The starting design is a 76-residue minibinder set against an AB hydrolase-1 domain-containing protein from Rhodobacterales.

Target sequence: MGNYRVSALVGDAAGLIARFAPQGRAAAVIGHDWGASVAYALAIRLPELVDRLVILNGVHPAMFQRALARGGAQTEASQYITWLRREGSENLLAADDYAKLFTLFGAGMSLDWLTPERRAAYTEAWGGVAGLRAMVNWYRATPLLVPPVGAELPDEALPHMDPAALRVIMPHLLLWGQRDTAFADEARAGLSEFCDDLRVVDFPDADHWIVHQKPREVAQRIQDFLNLS

Starting binder: MKKKEPLPVNPWQEPFLPITIYLAEVTKEGNKIRIKINKVNSDVDNEEQDQLIIDLLKLIFKVDDDDEVEVEVVKL

Here is the predicted structure of the unmutated complex.
Amino acid sequence: MGNYRVSALVGDAAGLIARFAPQGRAAAVIGHDWGASVAYALAIRLPELVDRLVILNGVHPAMFQRALARGGAQTEASQYITWLRREGSENLLAADDYAKLFTLFGAGMSLDWLTPERRAAYTEAWGGVAGLRAMVNWYRATPLLVPPVGAELPDEALPHMDPAALRVIMPHLLLWGQRDTAFADEARAGLSEFCDDLRVVDFPDADHWIVHQKPREVAQRIQDFLNLS
Amino acid sequence: MKKKEPLPVNPWQEPFLPITIYLAEVTKEGNKIRIKINKVNSDVDNEEQDQLIIDLLKLIFKVDDDDEVEVEVVKL
Repeated sequence: MGNYRVSALVGDAAGLIARFAPQGRAAAVIGHDWGASVAYALAIRLPELVDRLVILNGVHPAMFQRALARGGAQTEASQYITWLRREGSENLLAADDYAKLFTLFGAGMSLDWLTPERRAAYTEAWGGVAGLRAMVNWYRATPLLVPPVGAELPDEALPHMDPAALRVIMPHLLLWGQRDTAFADEARAGLSEFCDDLRVVDFPDADHWIVHQKPREVAQRIQDFLNLS
Repeated sequence: MKKKEPLPVNPWQEPFLPITIYLAEVTKEGNKIRIKINKVNSDVDNEEQDQLIIDLLKLIFKVDDDDEVEVEVVKL
């Protein structure tokens, strides 16, 4: 079930494009975080459907697994995934009015954008233990190998890294909040090797929640990239 | 009358919410803005997320407060 969840979402995205987009092509696909994984998979596997790719604090899946193989900064930043995968973690996240979840949600990043109204909306949408179980199960189902800190993965455990098979051939904009504690710089190092036309915009004053923190600047960069007059 | 090409699928991921896939079509004709959104894979009411997407689209397409805006969200 988990190994096919990204593929199923890619299928849903492709179907939506085929049914509703003019000429069966999306002018742009925009992805953030786990949505970025879906957006990359769509762009790599079905490039005829995607004219331009925009990613907001998200990683190319091959680059992410490669970074985790080194046991360094990305491995340290990703230990929360191992914690989430443990049985019963969803109960702990829901406990005490979601105290642990808001700690994880912040992860040393700014939550100034999280007004009391937005906080209430998130807690309602999470829906207690049952709702959180669905989200935690997403992490359990993902085929990522997350080693302990300091441990390296052997080469045979890594996916085949043929750049030709993993290329992003359309124009690609990456918007990156540099204070992101979920994704270390090494998770995107060498991304240009997999991209025909990569443009990167770094935001030194933003972290993972860049759309909440810099909505006007993000929109302006996307507008420029799409050549909207 | 000019049309802008529809905005594509936006698999936006809010913190610890289900992944919802949006296909947005934005047309701007003078001061009249039409935003039509088709969304799938939404098992939970995501009005906050829907509004975030709408607000981002308004910024990307330079929608002013004086513009006449029509928004339609269709859950598939």

All structures and binding effects described here are computed by a model, not measured.

The binder's loop residues P15 and F16 sit among hydrophobic target side chains, including F105, Y122, W126 and M135. Binder strand residues I21 and L23 lie against the target helix bearing L16 and F20, while the binder's helix runs along the target from V211 to Q223.

Q: Would you expect P11A to loosen this binder's predicted hold on the target?

A: No, the modelled hold tightens. Binder P11, in the second strand, has no steady target contact. A11 forms backbone hydrogen bonds with target I30 and H32 and rests against G35 and V38. Proline lacks a backbone NH, so replacing it probably lets the strands pair. The pose also shifts, bringing binder P6 and L7 onto the target. This variant becomes the running best.

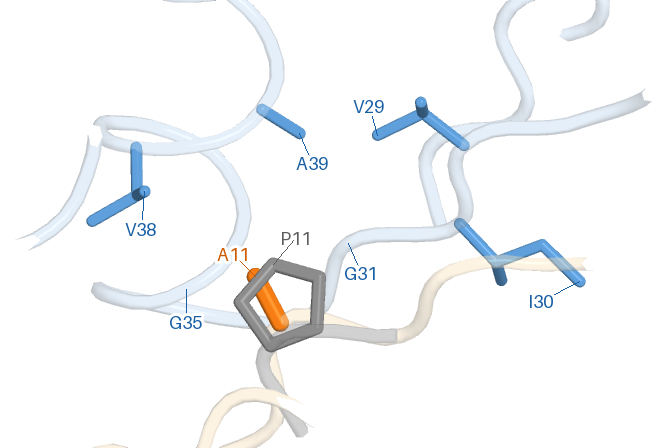
P11A near target I30, G35 and V38, with the old side chain gray, the new one orange and target residues blue. The close-ups each come from a single predicted structure, whose polar contacts are dashed; some don't hold up in repeat predictions, and the text doesn't count them.

Q: Is the L52I variant predicted to be a stronger or weaker binder than the running best?

A: Neither, it is predicted to be about on par. In the binder's helix, L52 touches target V211 and H212, while I52 touches only H212. Binder L56 picks up V211, which may compensate. L52 stays.

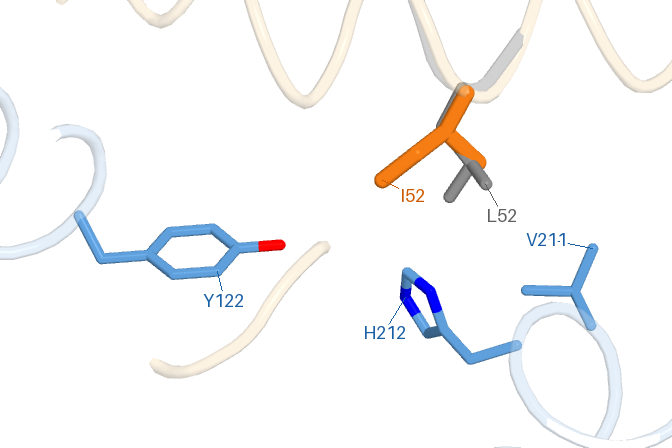
L52I with target Y122, V211 and H212.

Q: In the model, does the P15R/L23Q/L59F variant still hold onto the target as well as before?

A: No, it is predicted to hold on far less well. Binder P15 had sat among target F105, W113, Y122 and W209, L23 against L16, I17 and F20, and L59 against P215, R216 and A219. The variant cannot be placed reliably, so its contacts are unknown. Charged or polar groups on hydrophobic surfaces could be costly, as could extra bulk, but no single substitution can be blamed. None is kept.

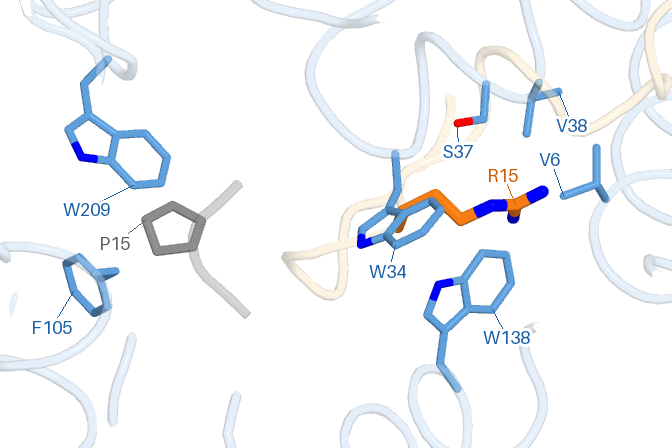
P15R, with the variant laid onto the earlier pose, near target W34, F105 and W209.

Q: Does L7N leave the target bound more firmly in the model than the running best does?

A: No, about as firmly, by prediction. Binder loop residue L7 touches target A21 and P22 and makes a backbone hydrogen bond with A27. The polar N7 retains only P22, suggesting that leucine's other contacts add little here. The running best is unchanged.

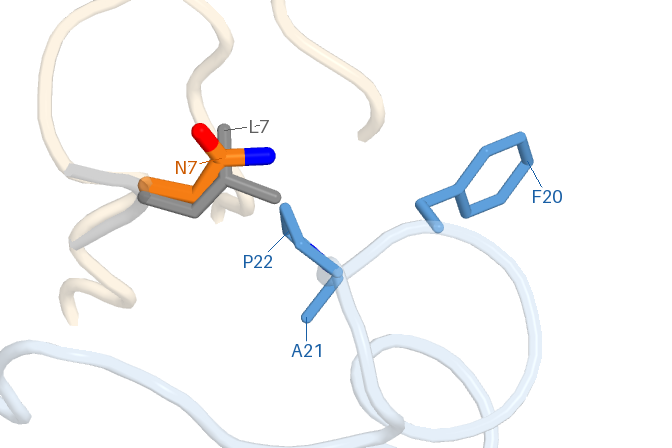
L7N beside target F20, A21 and P22.

Q: True or false: relative to the running best, P15G would favor predicted binding to the target.

A: False; predicted binding is essentially unaffected. Glycine gives up the binder proline's contacts with target F105, W113, Y122 and W209 but keeps the backbone hydrogen bond to W126. The proline ring therefore seems dispensable, despite its many neighbors. P15 remains.

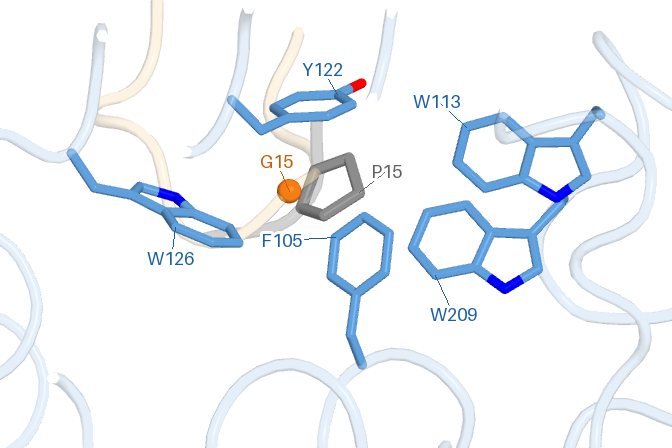
P15G among target F105, W113, Y122, W126 and W209.

Q: Can you tell me whether E14R/V40E improves or worsens computed binding?

A: It worsens computed binding. Binder loop residue E14 hydrogen-bonds to target Y122 and H212, whereas R14 loses those bonds and lies against W34. In the binder's fourth strand, E40 keeps valine's contacts with target D12 and L16 but brings a negative charge close to D12. Lost bonds, repulsion or both could be responsible, and the pair is dropped.

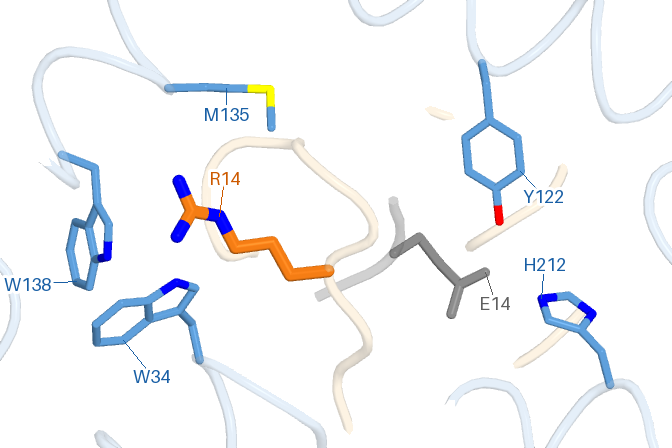
E14R with target W34, Y122 and H212.

Q: Would you expect P6I/E25N to loosen the modelled hold on the target?

A: No, the modelled hold is about unchanged. Binder P6, in the first strand, rests on target A27 and L228, while I6 only grazes A27. In the third strand, E25 has no lasting contact, but N25 hydrogen-bonds to the backbone of target F20. The changes may offset each other, or both may matter little. Neither is carried forward.

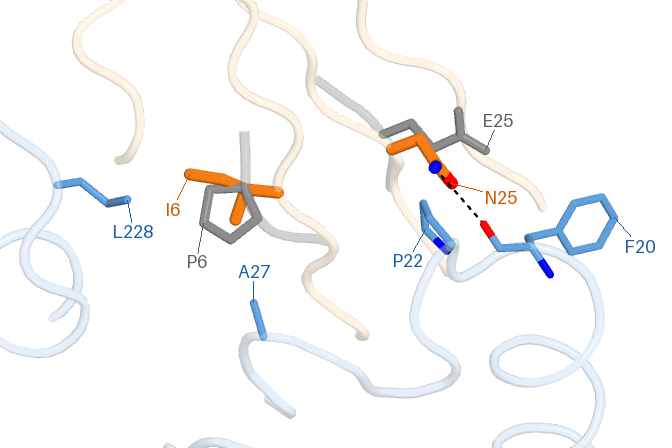
P6I/E25N with target F20, P22, A27 and L228.

Q: Is the L17K/F61N variant predicted to be a stronger or weaker binder than the running best?

A: It is predicted to be far weaker. Binder loop residue L17 lies against target Y122, A125 and W126. In a shifted pose, K17 instead meets W34, F105 and R5. At the end of the binder's helix, N61 loses phenylalanine's contact with target L228. Both substitutions remove hydrophobic packing, a plausible cause, though their shares are unknown. Both are discarded.

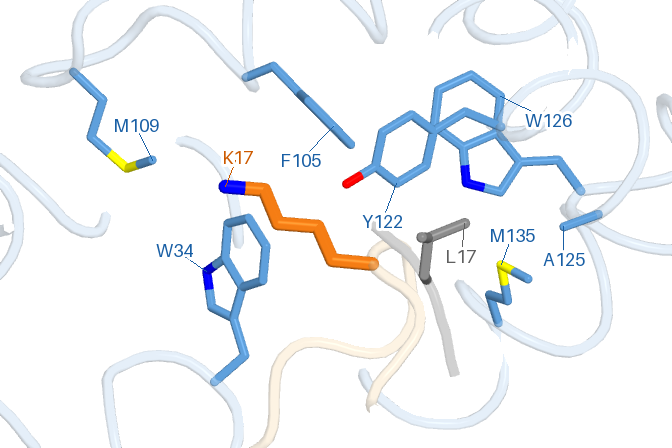
L17K with target W34, F105, Y122, A125 and W126.

Q: In the model, does the L7Y/V9L/N46F variant still hold onto the target as well as before?

A: Yes, and it is predicted to hold on even better. Binder Y7 keeps leucine's contacts and adds target F20. Binder L9, in the second strand, preserves valine's backbone bonds with target A28 and I30 and its packing on I17 and V29, while also reaching A13. In a binder loop, N46 touches only target A125, but F46 also covers A121 and Y122. Each buries more surface, which probably helps, although none is tested alone. All three enter the running best.

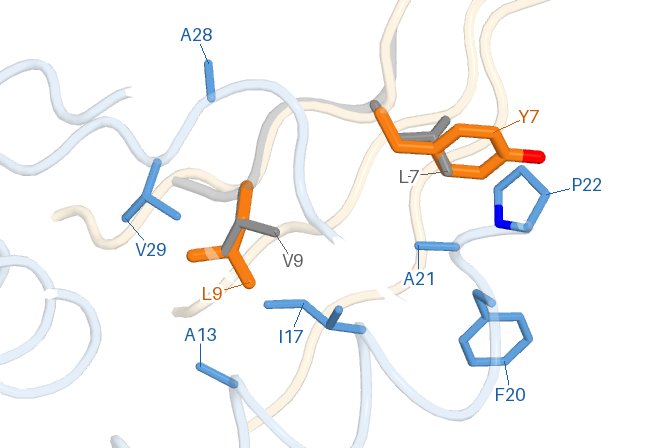
L7Y/V9L with target A13, I17, F20, P22 and V29.

Q: Does I21L leave the target bound more firmly in the model than the running best does?

A: No, the prediction is about as firmly. In the binder's third strand, I21 touches target A13 and L16, while L21 touches target L9, D12 and A13. The two similar side chains seem to cover this helix about equally well. The running best stands.

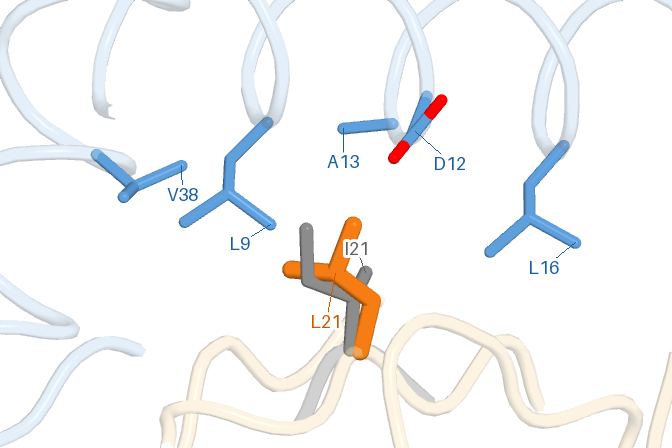
I21L against target L9, D12, A13 and L16.

Q: True or false: relative to the running best, P6K/I21L would favor predicted binding to the target.

A: True; predicted binding improves. Binder L21 sits as in the previous round, and K6 keeps proline's contact with target A27 but loses L228. Since I21L alone looks neutral, the gain appears to need P6K, either by itself or in combination. The contacts do not explain why. This pair joins the running best.

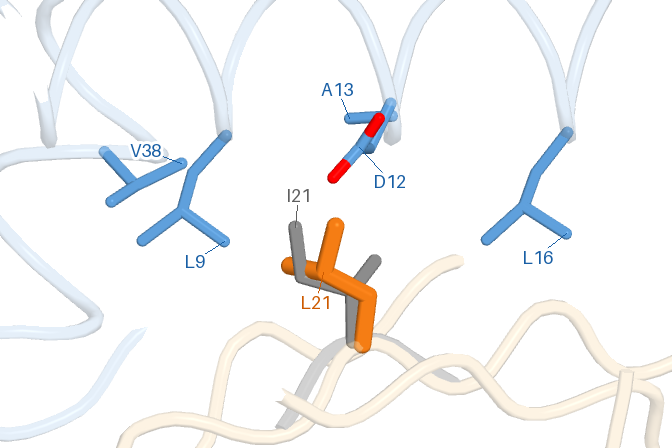
I21L with target L9, D12, A13, L16 and V38.

Q: Can you tell me whether L9Y/L21K/L52M improves or worsens computed binding?

A: It greatly worsens computed binding. Binder Y9 keeps the backbone pairing but loses leucine's packing on target A13, I17 and V29. Binder K21 leaves target A13 and forms a salt bridge with D12, while M52 keeps the contacts with V211 and H212. Poorer hydrophobic fit at binder positions 9 and 21 is a plausible cause, and the salt bridge does not rescue the variant. It is set aside.

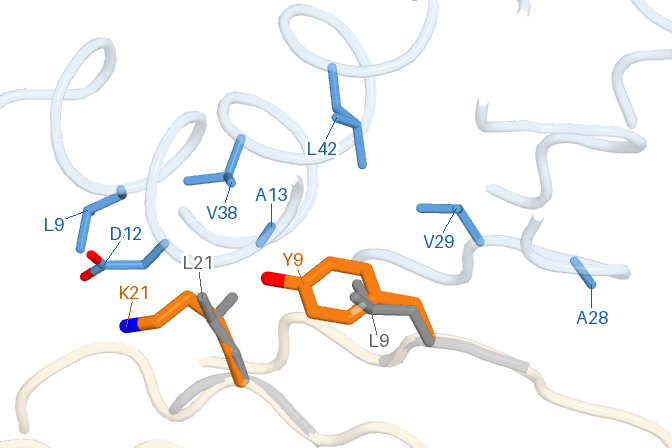
L9Y/L21K with target L9, D12, A13 and V29.

Q: Would you expect L9K/P15F to loosen the modelled hold on the target?

A: Yes, the modelled hold loosens greatly. Binder K9 keeps the backbone bonds but loses target V29 and puts a charge beside A13 and I17. Binder F15 keeps proline's contacts and adds others, including target F102, L111 and L114. A buried lysine or a crowding phenylalanine could be responsible, and binder Y7 also loses its backbone bond to target A27. Neither substitution is kept.

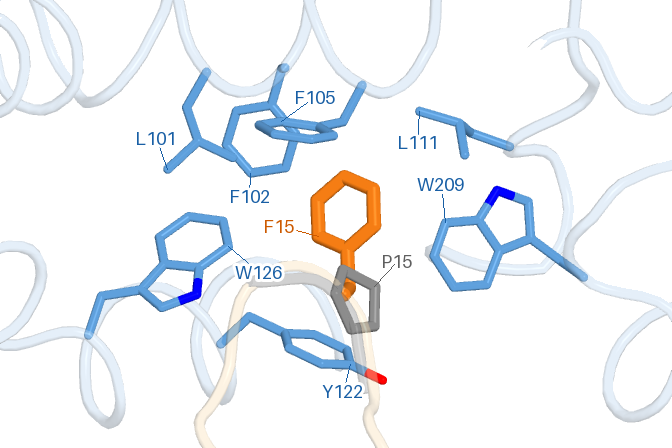
P15F among target F102, F105, L111, Y122, W126 and W209.

Q: Is the L17N/L21A variant predicted to be a stronger or weaker binder than the running best?

A: It is predicted to be weaker. Binder N17 only brushes target Y122, W126 and M135, replacing leucine's closer packing on Y122, A125 and W126. Binder A21 retains target D12 but loses L9 and A13. Reduced hydrophobic coverage at either site could account for this, and both leucines stay.

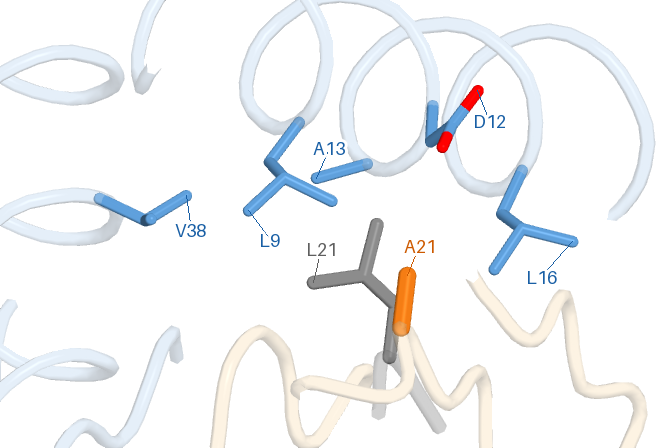
L21A with target L9, D12, A13 and L16.

Q: In the model, does the P18A/L21A/L56I variant still hold onto the target as well as before?

A: No, its predicted hold is far weaker. Binder loop position 18 only grazes target M135 with either side chain. Binder A21 now touches only target A13, while helix residue I56 keeps V211 and adds P215. Lost packing at position 21 or a more flexible loop may contribute, but these contacts do not explain the size of the drop. The variant is not adopted.

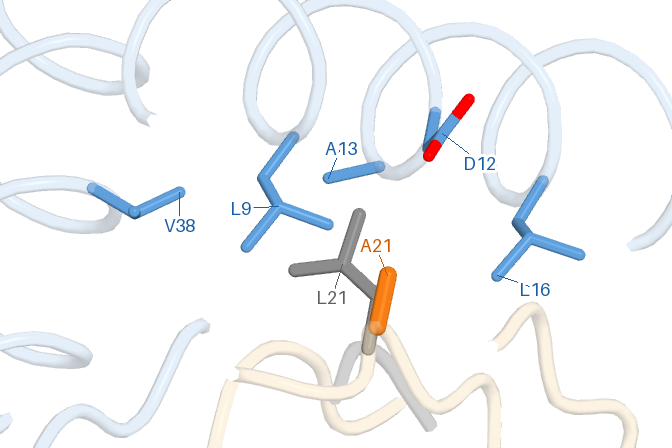
L21A near target L9, A13, L16 and V38.

The overall best design carries P6K/L7Y/V9L/P11A/I21L/N46F. It is predicted to bind far better than the start, with a confidently modelled interface.

Final binder: MKKKEKYPLNAWQEPFLPITLYLAEVTKEGNKIRIKINKVNSDVDFEEQDQLIIDLLKLIFKVDDDDEVEVEVVKL

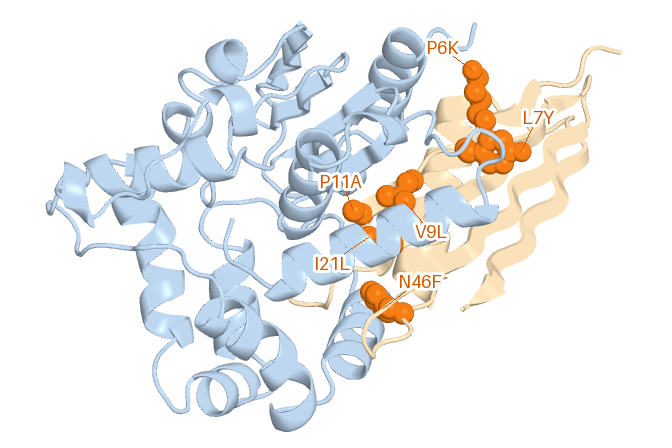
The final complex, with the target pale blue, the binder pale orange and side chains that differ from the start as orange spheres.

The predictions favor a binder strand that pairs with the target backbone from A28 to H32, with alanine rather than proline at binder position 11. Around it, they favor aliphatic side chains at binder positions 9 and 21, facing target A13, and leucine at 17, against Y122 and W126. Aromatics at 7 and 46 and lysine at 6 belong to improved variants, though only in combinations. Position 15 accepts proline or glycine, and 52 leucine or isoleucine. Binder E14 supplies hydrogen bonds to target Y122 and H212. Binder F16 and I60 sit in hydrophobic surroundings, but their importance is untested.

With the caution that every weaker variant carries several substitutions, the predictions favor avoiding charged or polar residues at binder positions 9 and 17, lysine or alanine at 21, large side chains at 15, arginine at 14 and an acid facing target D12.